Biochemist: The target is a NADase-type glycan-binding domain-containing protein from Streptomyces, possibly just one domain of it.

Target sequence: MTYTFGTPFRLVDLIITNGASVSPEEYTREARALRMDLEVTSADGTVHRSTLTLADKPGAQPFPTGISEVTTVRLTLHSVTGLAAGRHVALAEVEFFQRT

Starting minibinder: QTYLAAFFERRARLGPDVVPVSGLPNLLKFAQTLGERGREFYRRFQRSPRARALYERYRSLSQEERARFFRDELGPILDRIWEEVRRR

Predicted complex (target, then binder):
């Protein structure tokens, strides 16, 4: 998943909601992300790389950052759980926070 | 931890100048589905003409304008509503 922003900003936090997060039964019926690779690109072209470790539970999980002049964020699956034939990896929501 | 709690706890810890980037996610839609506190937050929001008017204006703004407007106008109102819900 790639997010491109029209105006550079200071990224200070992000919140990831794993799976559908609506019910425990629906949550376990899909593959879920356990680790994601985070690539944050600044306006000068610098790329900041890290790995996010997600708890295997429904609901929101915050991840602090601190990267200036962000123009692009790329989230890539690193590892998953619950993968089986016919299943997809569910990621309900990603929210980015800036400091103004 | 619900999405609402995470959202407002991060704002409280990081300060009022910390705001969402890509527009407020469907916070209000999530509120209706995320438990008793979320439904209470939604009810209080809907009963506030000022909060609703600020949210409608927020939705019409550009990314940069949204950030400033959230910091200065909409965010504080939403924070107040959440504090009232949290205290119950």

Structural biologist: Every structure and outcome here comes from computation rather than experiment.

Biochemist: Evaluate how F30D with Y58W affects this binder compared with the starting design.

Structural biologist: It probably outperforms the start, and becomes the parent, the best design so far, on which the next step builds. In the binder's second helix, F30 rests against target E93, whereas D30 puts a like charge near it. Position 58 makes no lasting target contact with either side chain. Binder V21 and G23 gain backbone hydrogen bonds to target E95, but the local contacts don't explain the gain, and neither substitution can take the credit alone.

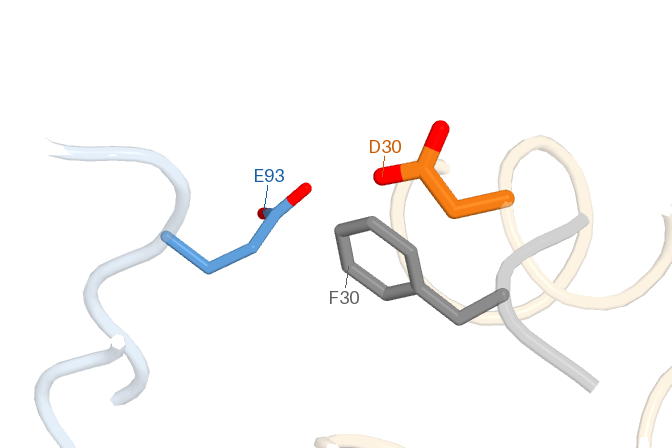
F30D beside target E93, with the old side chain gray, the new one orange and target residues blue. Each close-up shows one of several predicted models, with close polar atoms joined by dashes; the text goes by what most predictions agree on, which may be fewer bonds.

Biochemist: Relative to the parent, would V18Q be expected to raise or lower binding?

Structural biologist: Lower it, most likely by a lot. On the binder's strand, V18 nestles against target V12 and F97. Glutamine keeps V12 but trades F97 for R99, and binder D17 loses its salt bridge to R99. I infer that this hydrophobic spot suits a compact, nonpolar side chain.

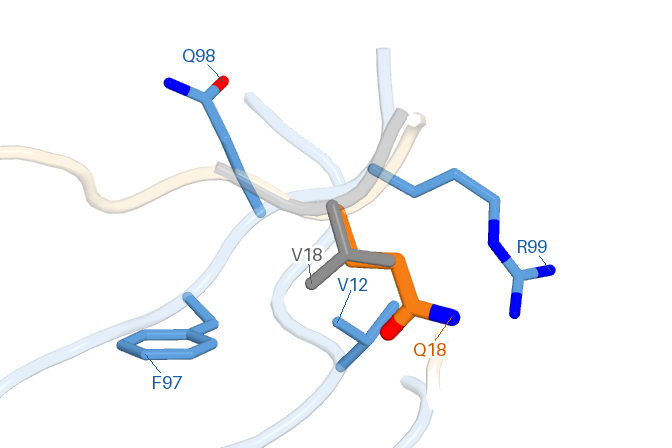
V18Q with target V12, F97, Q98 and R99.

Biochemist: I'd welcome your opinion on whether Y3G with D17I pushes predicted affinity up or down.

Structural biologist: Down, sharply, in the model. Binder Y3, in the first helix, lies against target I15 and E95 and hydrogen-bonds to E95; glycine only grazes target A60. In the loop before the strand, I17 keeps the backbone hydrogen bonds to target T100 but cannot replace the aspartate's salt bridge to R99. Either loss could be responsible.

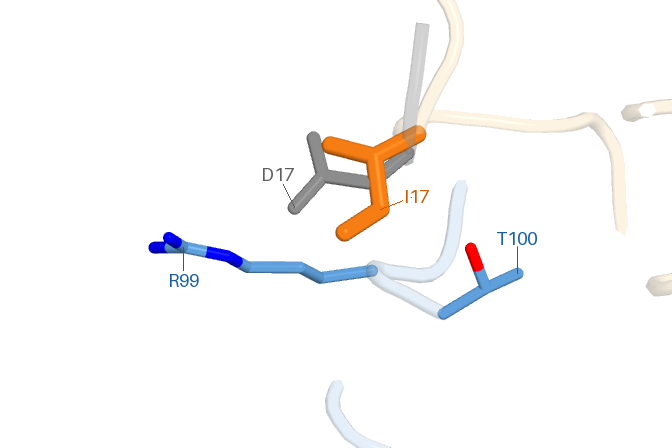
D17I with target R99 and T100.

Biochemist: Is the V21N variant modelled as a tighter or a looser binder than the parent?

Structural biologist: Looser, by prediction. Binder V21 sits on the strand among target F5, F9, F96, F97 and Q98. Asparagine keeps the backbone pairing with F96 and adds a hydrogen bond to Q98, but loses F97 and a backbone hydrogen bond to E95. The new bond probably doesn't repay the cost of placing an amide among aromatic rings.

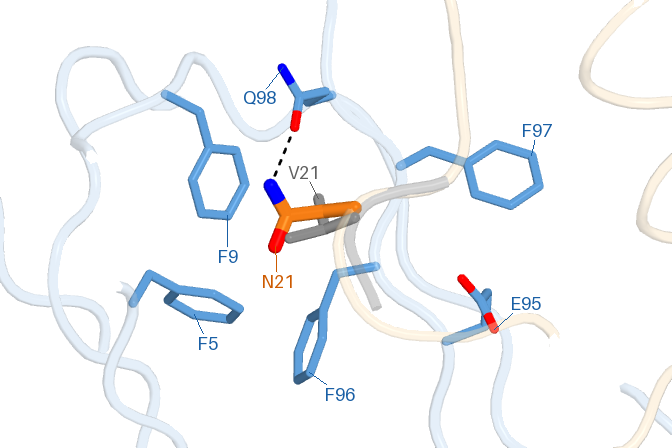
V21N with target F5, F9, E95, F96, F97 and Q98.

Biochemist: After D17P, is the binder expected to bind more or less avidly?

Structural biologist: Far less avidly, the prediction suggests. Binder D17 ties its loop to target R99 and T100. With proline, the complex cannot be modelled reliably, so there are no new contacts to read. Proline lacks both the charge and a backbone NH, and it restricts the loop's shape, any of which could matter.

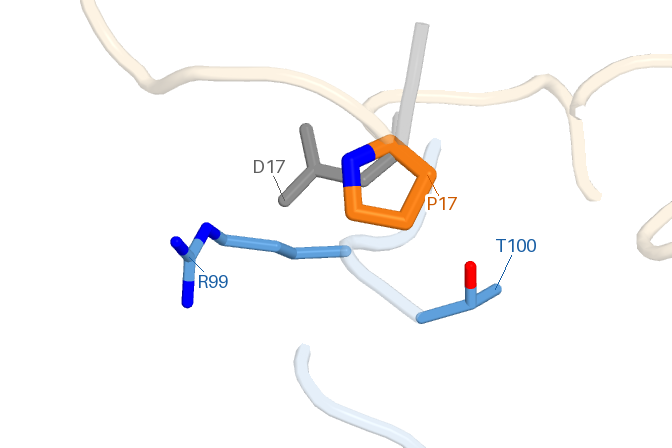
D17P with target R99 and T100.

Biochemist: Evaluate how R10I affects this binder compared with the parent.

Structural biologist: It probably outperforms the parent, and is carried forward. In the first helix, R10 forms a salt bridge with target D13 and leans on I15 and P62. Isoleucine touches all of these and adds F97, while binder R13 takes over the salt bridge. The design seems to gain hydrophobic packing without giving up the charge pair.

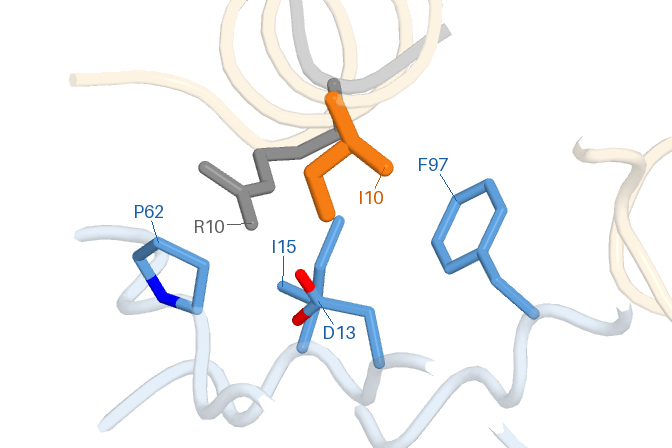
R10I with target D13, I15, P62 and F97.

Biochemist: Would S22R be expected to raise or lower binding?

Structural biologist: Neither; it would likely leave binding about unchanged, so serine stays. On the binder's strand, S22 only brushes target E95. Arginine reaches target Y3 and F96 and makes hydrogen bonds involving V94 and E95. The added contacts bring no clear benefit, perhaps because immobilizing a flexible, charged side chain has its own cost.

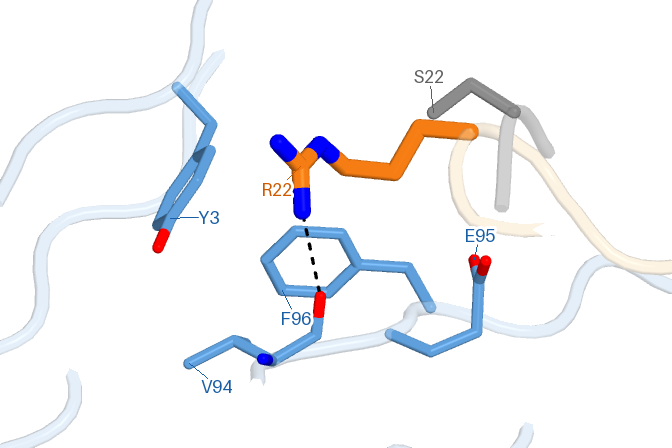
S22R with target Y3, V94, E95 and F96.

Biochemist: Does Q63F push predicted affinity up or down?

Structural biologist: Neither direction, it seems, and it isn't kept. In the binder's fifth helix, Q63 hydrogen-bonds to the backbone of target G6 and T7. Phenylalanine gives that up to lie against target F5, while binder E64 picks up a hydrogen bond to T7. It looks like an even trade.

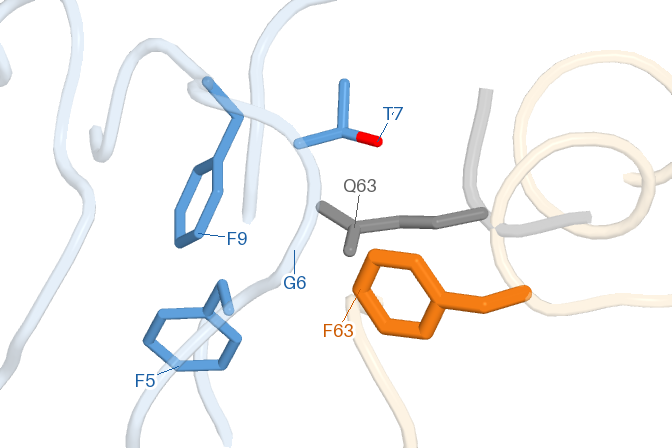
Q63F with target F5, G6, T7 and F9.

Biochemist: Is the Y3R variant modelled as tighter or looser than the parent?

Structural biologist: Tighter, by prediction, and it becomes the parent. The binder's tyrosine rests on target I15 and E95. Arginine lies along T17 and E93 and forms salt bridges with E93 and E95, so a long, positive side chain appears well matched to this acidic patch. Binder A6 now meets I15, and S22 pairs with the backbone of target F96.

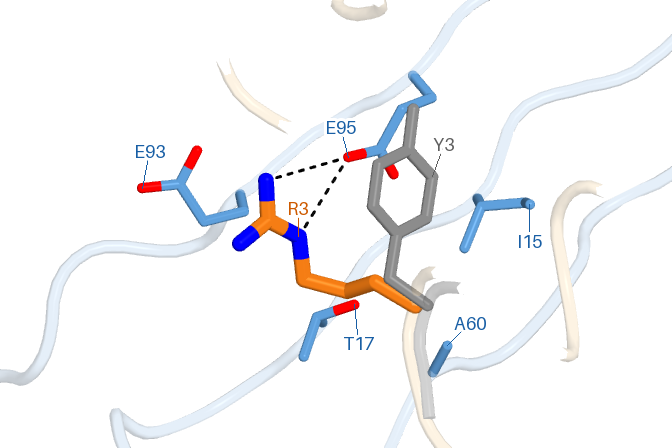
Y3R with target I15, T17, A60, E93 and E95.

Biochemist: After I10Y, is the binder expected to bind more or less avidly?

Structural biologist: Much less avidly, it seems. Binder I10 fits against target D13, I15 and F97, whereas tyrosine touches I15 and P62. The salt bridges from binder R3 to target E93 and from binder R13 to target D13 also disappear. The rigid ring may fit poorly enough to unseat the helix.

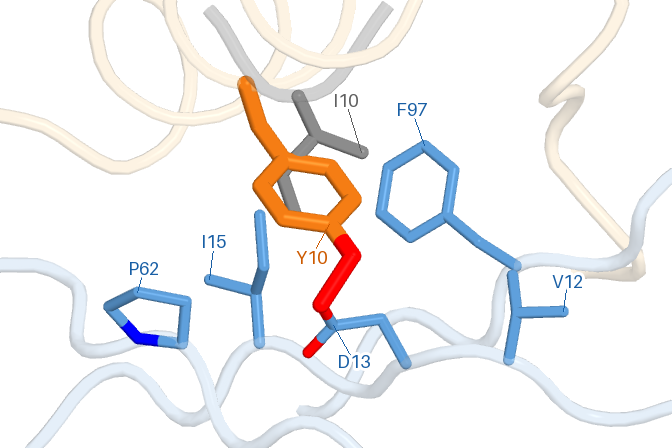
I10Y with target V12, D13, I15, P62 and F97.

Biochemist: Evaluate how A67Y affects this binder.

Structural biologist: It probably matches the parent, which stays. From the fifth helix, A67 just skims target Q98 and T100. Tyrosine covers Q98, R99 and T100 and hydrogen-bonds to the T100 backbone, but binder D17 loses its own bonds to T100. One grip on the target's tail seems to replace another.

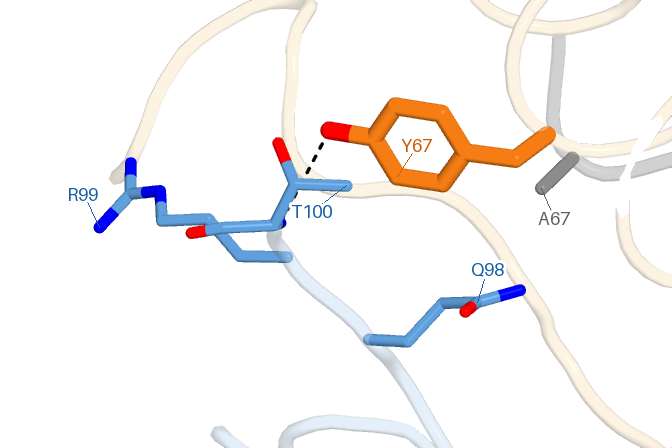
A67Y with target Q98, R99 and T100.

Biochemist: Would S22Y be expected to raise or lower binding?

Structural biologist: Raise it, most likely, and it is carried forward. In this parent, binder S22 already touches target F5 and F96 and pairs with the F96 backbone. Tyrosine keeps all that and extends to target Y3 and V94. Arginine also reached target Y3 in an earlier parent without benefit, so I suspect that a flat ring suits this largely aromatic surface better than length alone.

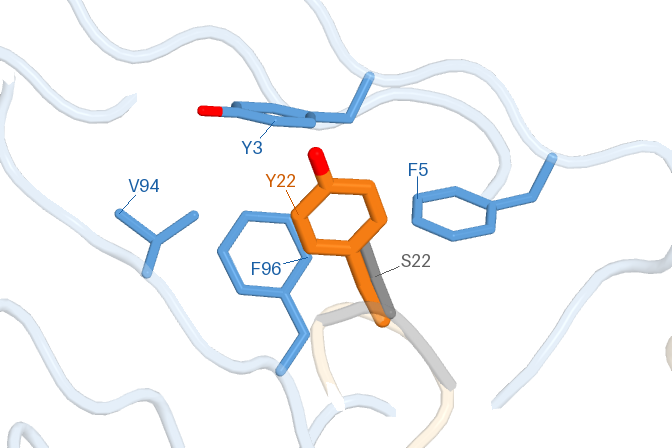
S22Y with target Y3, F5, V94 and F96.

Biochemist: What's your opinion on whether R3S pushes predicted affinity up or down?

Structural biologist: Down, and steeply, in the model. Serine loses the salt bridges to target E93 and E95 and makes only glancing contact with I15, T17 and A60. Binder Y22 also loses target F5, V94 and its backbone pairing with F96. This substitution comes alone, so it suggests that R3 helps seat the wider interface.

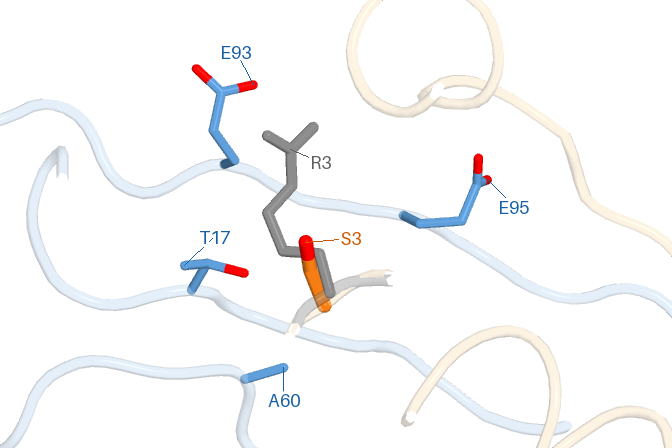
R3S with target T17, A60, E93 and E95.

Biochemist: Is the variant with R3D and R71N modelled as tighter or looser?

Structural biologist: Much looser, by prediction. Aspartate brings a negative charge where arginine bridged target E93 and E95, and it scarcely reaches even A60. Binder Q1 loses its backbone bond to A60 as well. Binder R71 only grazes target T100, and asparagine makes no consistent contact. Given the serine result, position 3 is the likelier cause, though this pair doesn't isolate it.

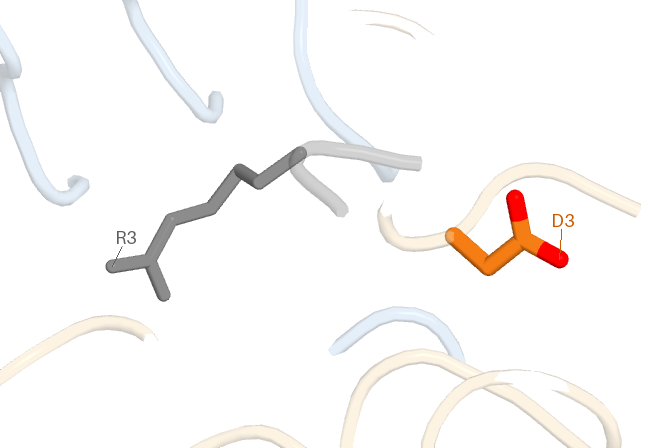
R3D, with the old binder laid onto the new pose and no target residue close enough to draw.

Biochemist: After R3Y with V21A, is binding expected to be more or less avid?

Structural biologist: Far less avid, it seems. Tyrosine at binder position 3 touches target I15, E93 and E95 but forms no salt bridges. Alanine at 21 keeps the backbone pairing with target F96 but falls short of F5, and binder Y22 loses F5, V94 and its own pairing. Undoing an earlier gain and shrinking the valine could both contribute.

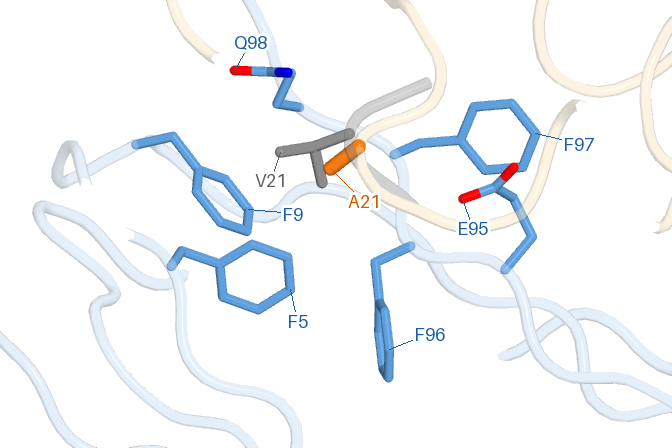
V21A with target F5, F9, E95, F96, F97 and Q98.

Biochemist: Evaluate how Q1E with A6D affects this binder.

Structural biologist: It probably underperforms the parent by a wide margin. At the binder's N-terminus, glutamate keeps the backbone hydrogen bond to target A60. In the first helix, A6 sits against target I15, while aspartate meets A60 instead. Binder R3 loses its salt bridges to target E93 and E95. The added acids may compete for the arginine, or aspartate may suit I15 poorly; their effects can't be separated.

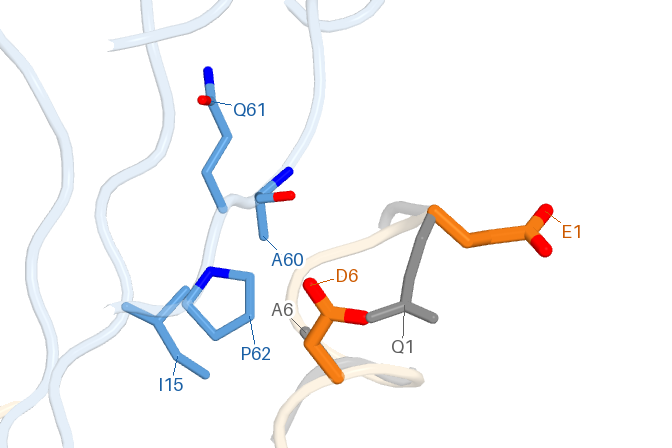
A6D and Q1E with target I15, A60, Q61 and P62.

Biochemist: Would A67M be expected to raise or lower binding?

Structural biologist: Neither; binding would likely stay much the same, and alanine remains. Methionine settles against target Q98 and T100, which alanine hardly reaches, and binder R71 also meets T100. As with tyrosine, covering more of this polar edge seems to add little.

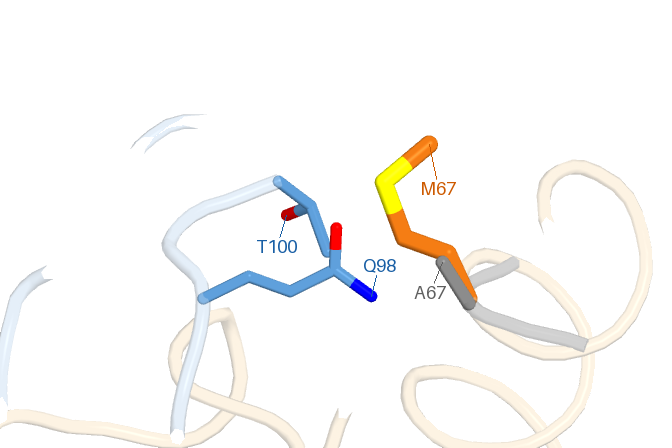
A67M with target Q98 and T100.

Biochemist: Does A6L with G23V push predicted affinity up or down?

Structural biologist: Down, by a large margin in the model. Leucine keeps the alanine's contact with target I15 and spreads to A60, Q61 and P62. Binder G23, just past the strand, lightly touches target V94 and E95, and valine makes no stable contact. Binder R13 loses its salt bridge to target D13, and Y22 loses V94 and its pairing with F96. Leucine may crowd the helix, or valine may distort the loop.

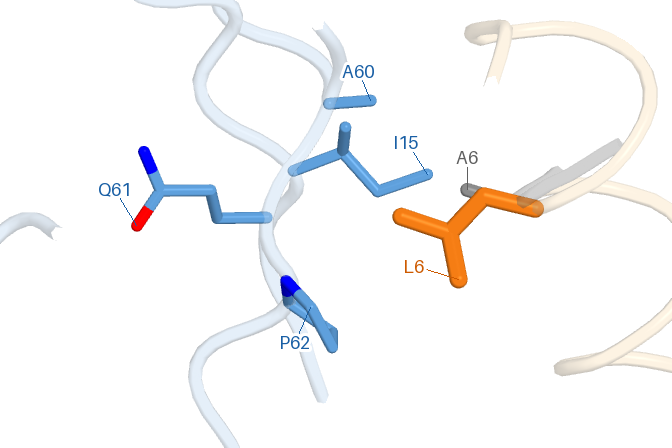
A6L with target I15, A60, Q61 and P62.

Biochemist: Which design is best overall?

Structural biologist: The one carrying Y3R, R10I, S22Y, F30D and Y58W. It is predicted to bind far better than the start, with a confidently modelled interface.

Final sequence: QTRLAAFFEIRARLGPDVVPVYGLPNLLKDAQTLGERGREFYRRFQRSPRARALYERWRSLSQEERARFFRDELGPILDRIWEEVRRR

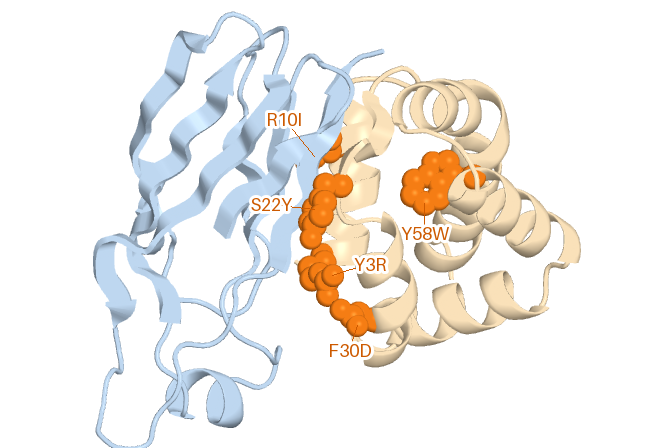
The final complex, with the target pale blue, the binder pale orange and side chains that differ from the start as orange spheres.

Biochemist: So what does this target want from a binder?

Structural biologist: The predictions favor a strand that pairs with the backbone of target F96 and Q98, through binder positions 19, 21 and 22. Along it, they favor valine at 18 against target V12 and F97, valine at 21 among the phenylalanines, and tyrosine at 22 over target Y3, F5, V94 and F96. Just before it, aspartate at 17 holds target R99 and T100.

From the first helix, they favor arginine at 3 for target E93 and E95, and isoleucine at 10 against target I15 and F97. Binder R13 pairs with target D13, binder F7 adds packing against F97, and alanine at 6 fits beside I15. Larger side chains at 67 and a ring at 63 bring no predicted gain, and the separate worth of D30 and W58 is unresolved.

The predictions argue against polar amides at 18 and 21, proline at 17, tyrosine at 10 and a short side chain at 3. Less certainly, since these came in pairs, they discourage enlarging 6 or 23, shrinking 21 and adding acids near the N-terminus. Extra contacts seem to pay only when they suit the local chemistry and leave the strand pairing and salt bridges intact.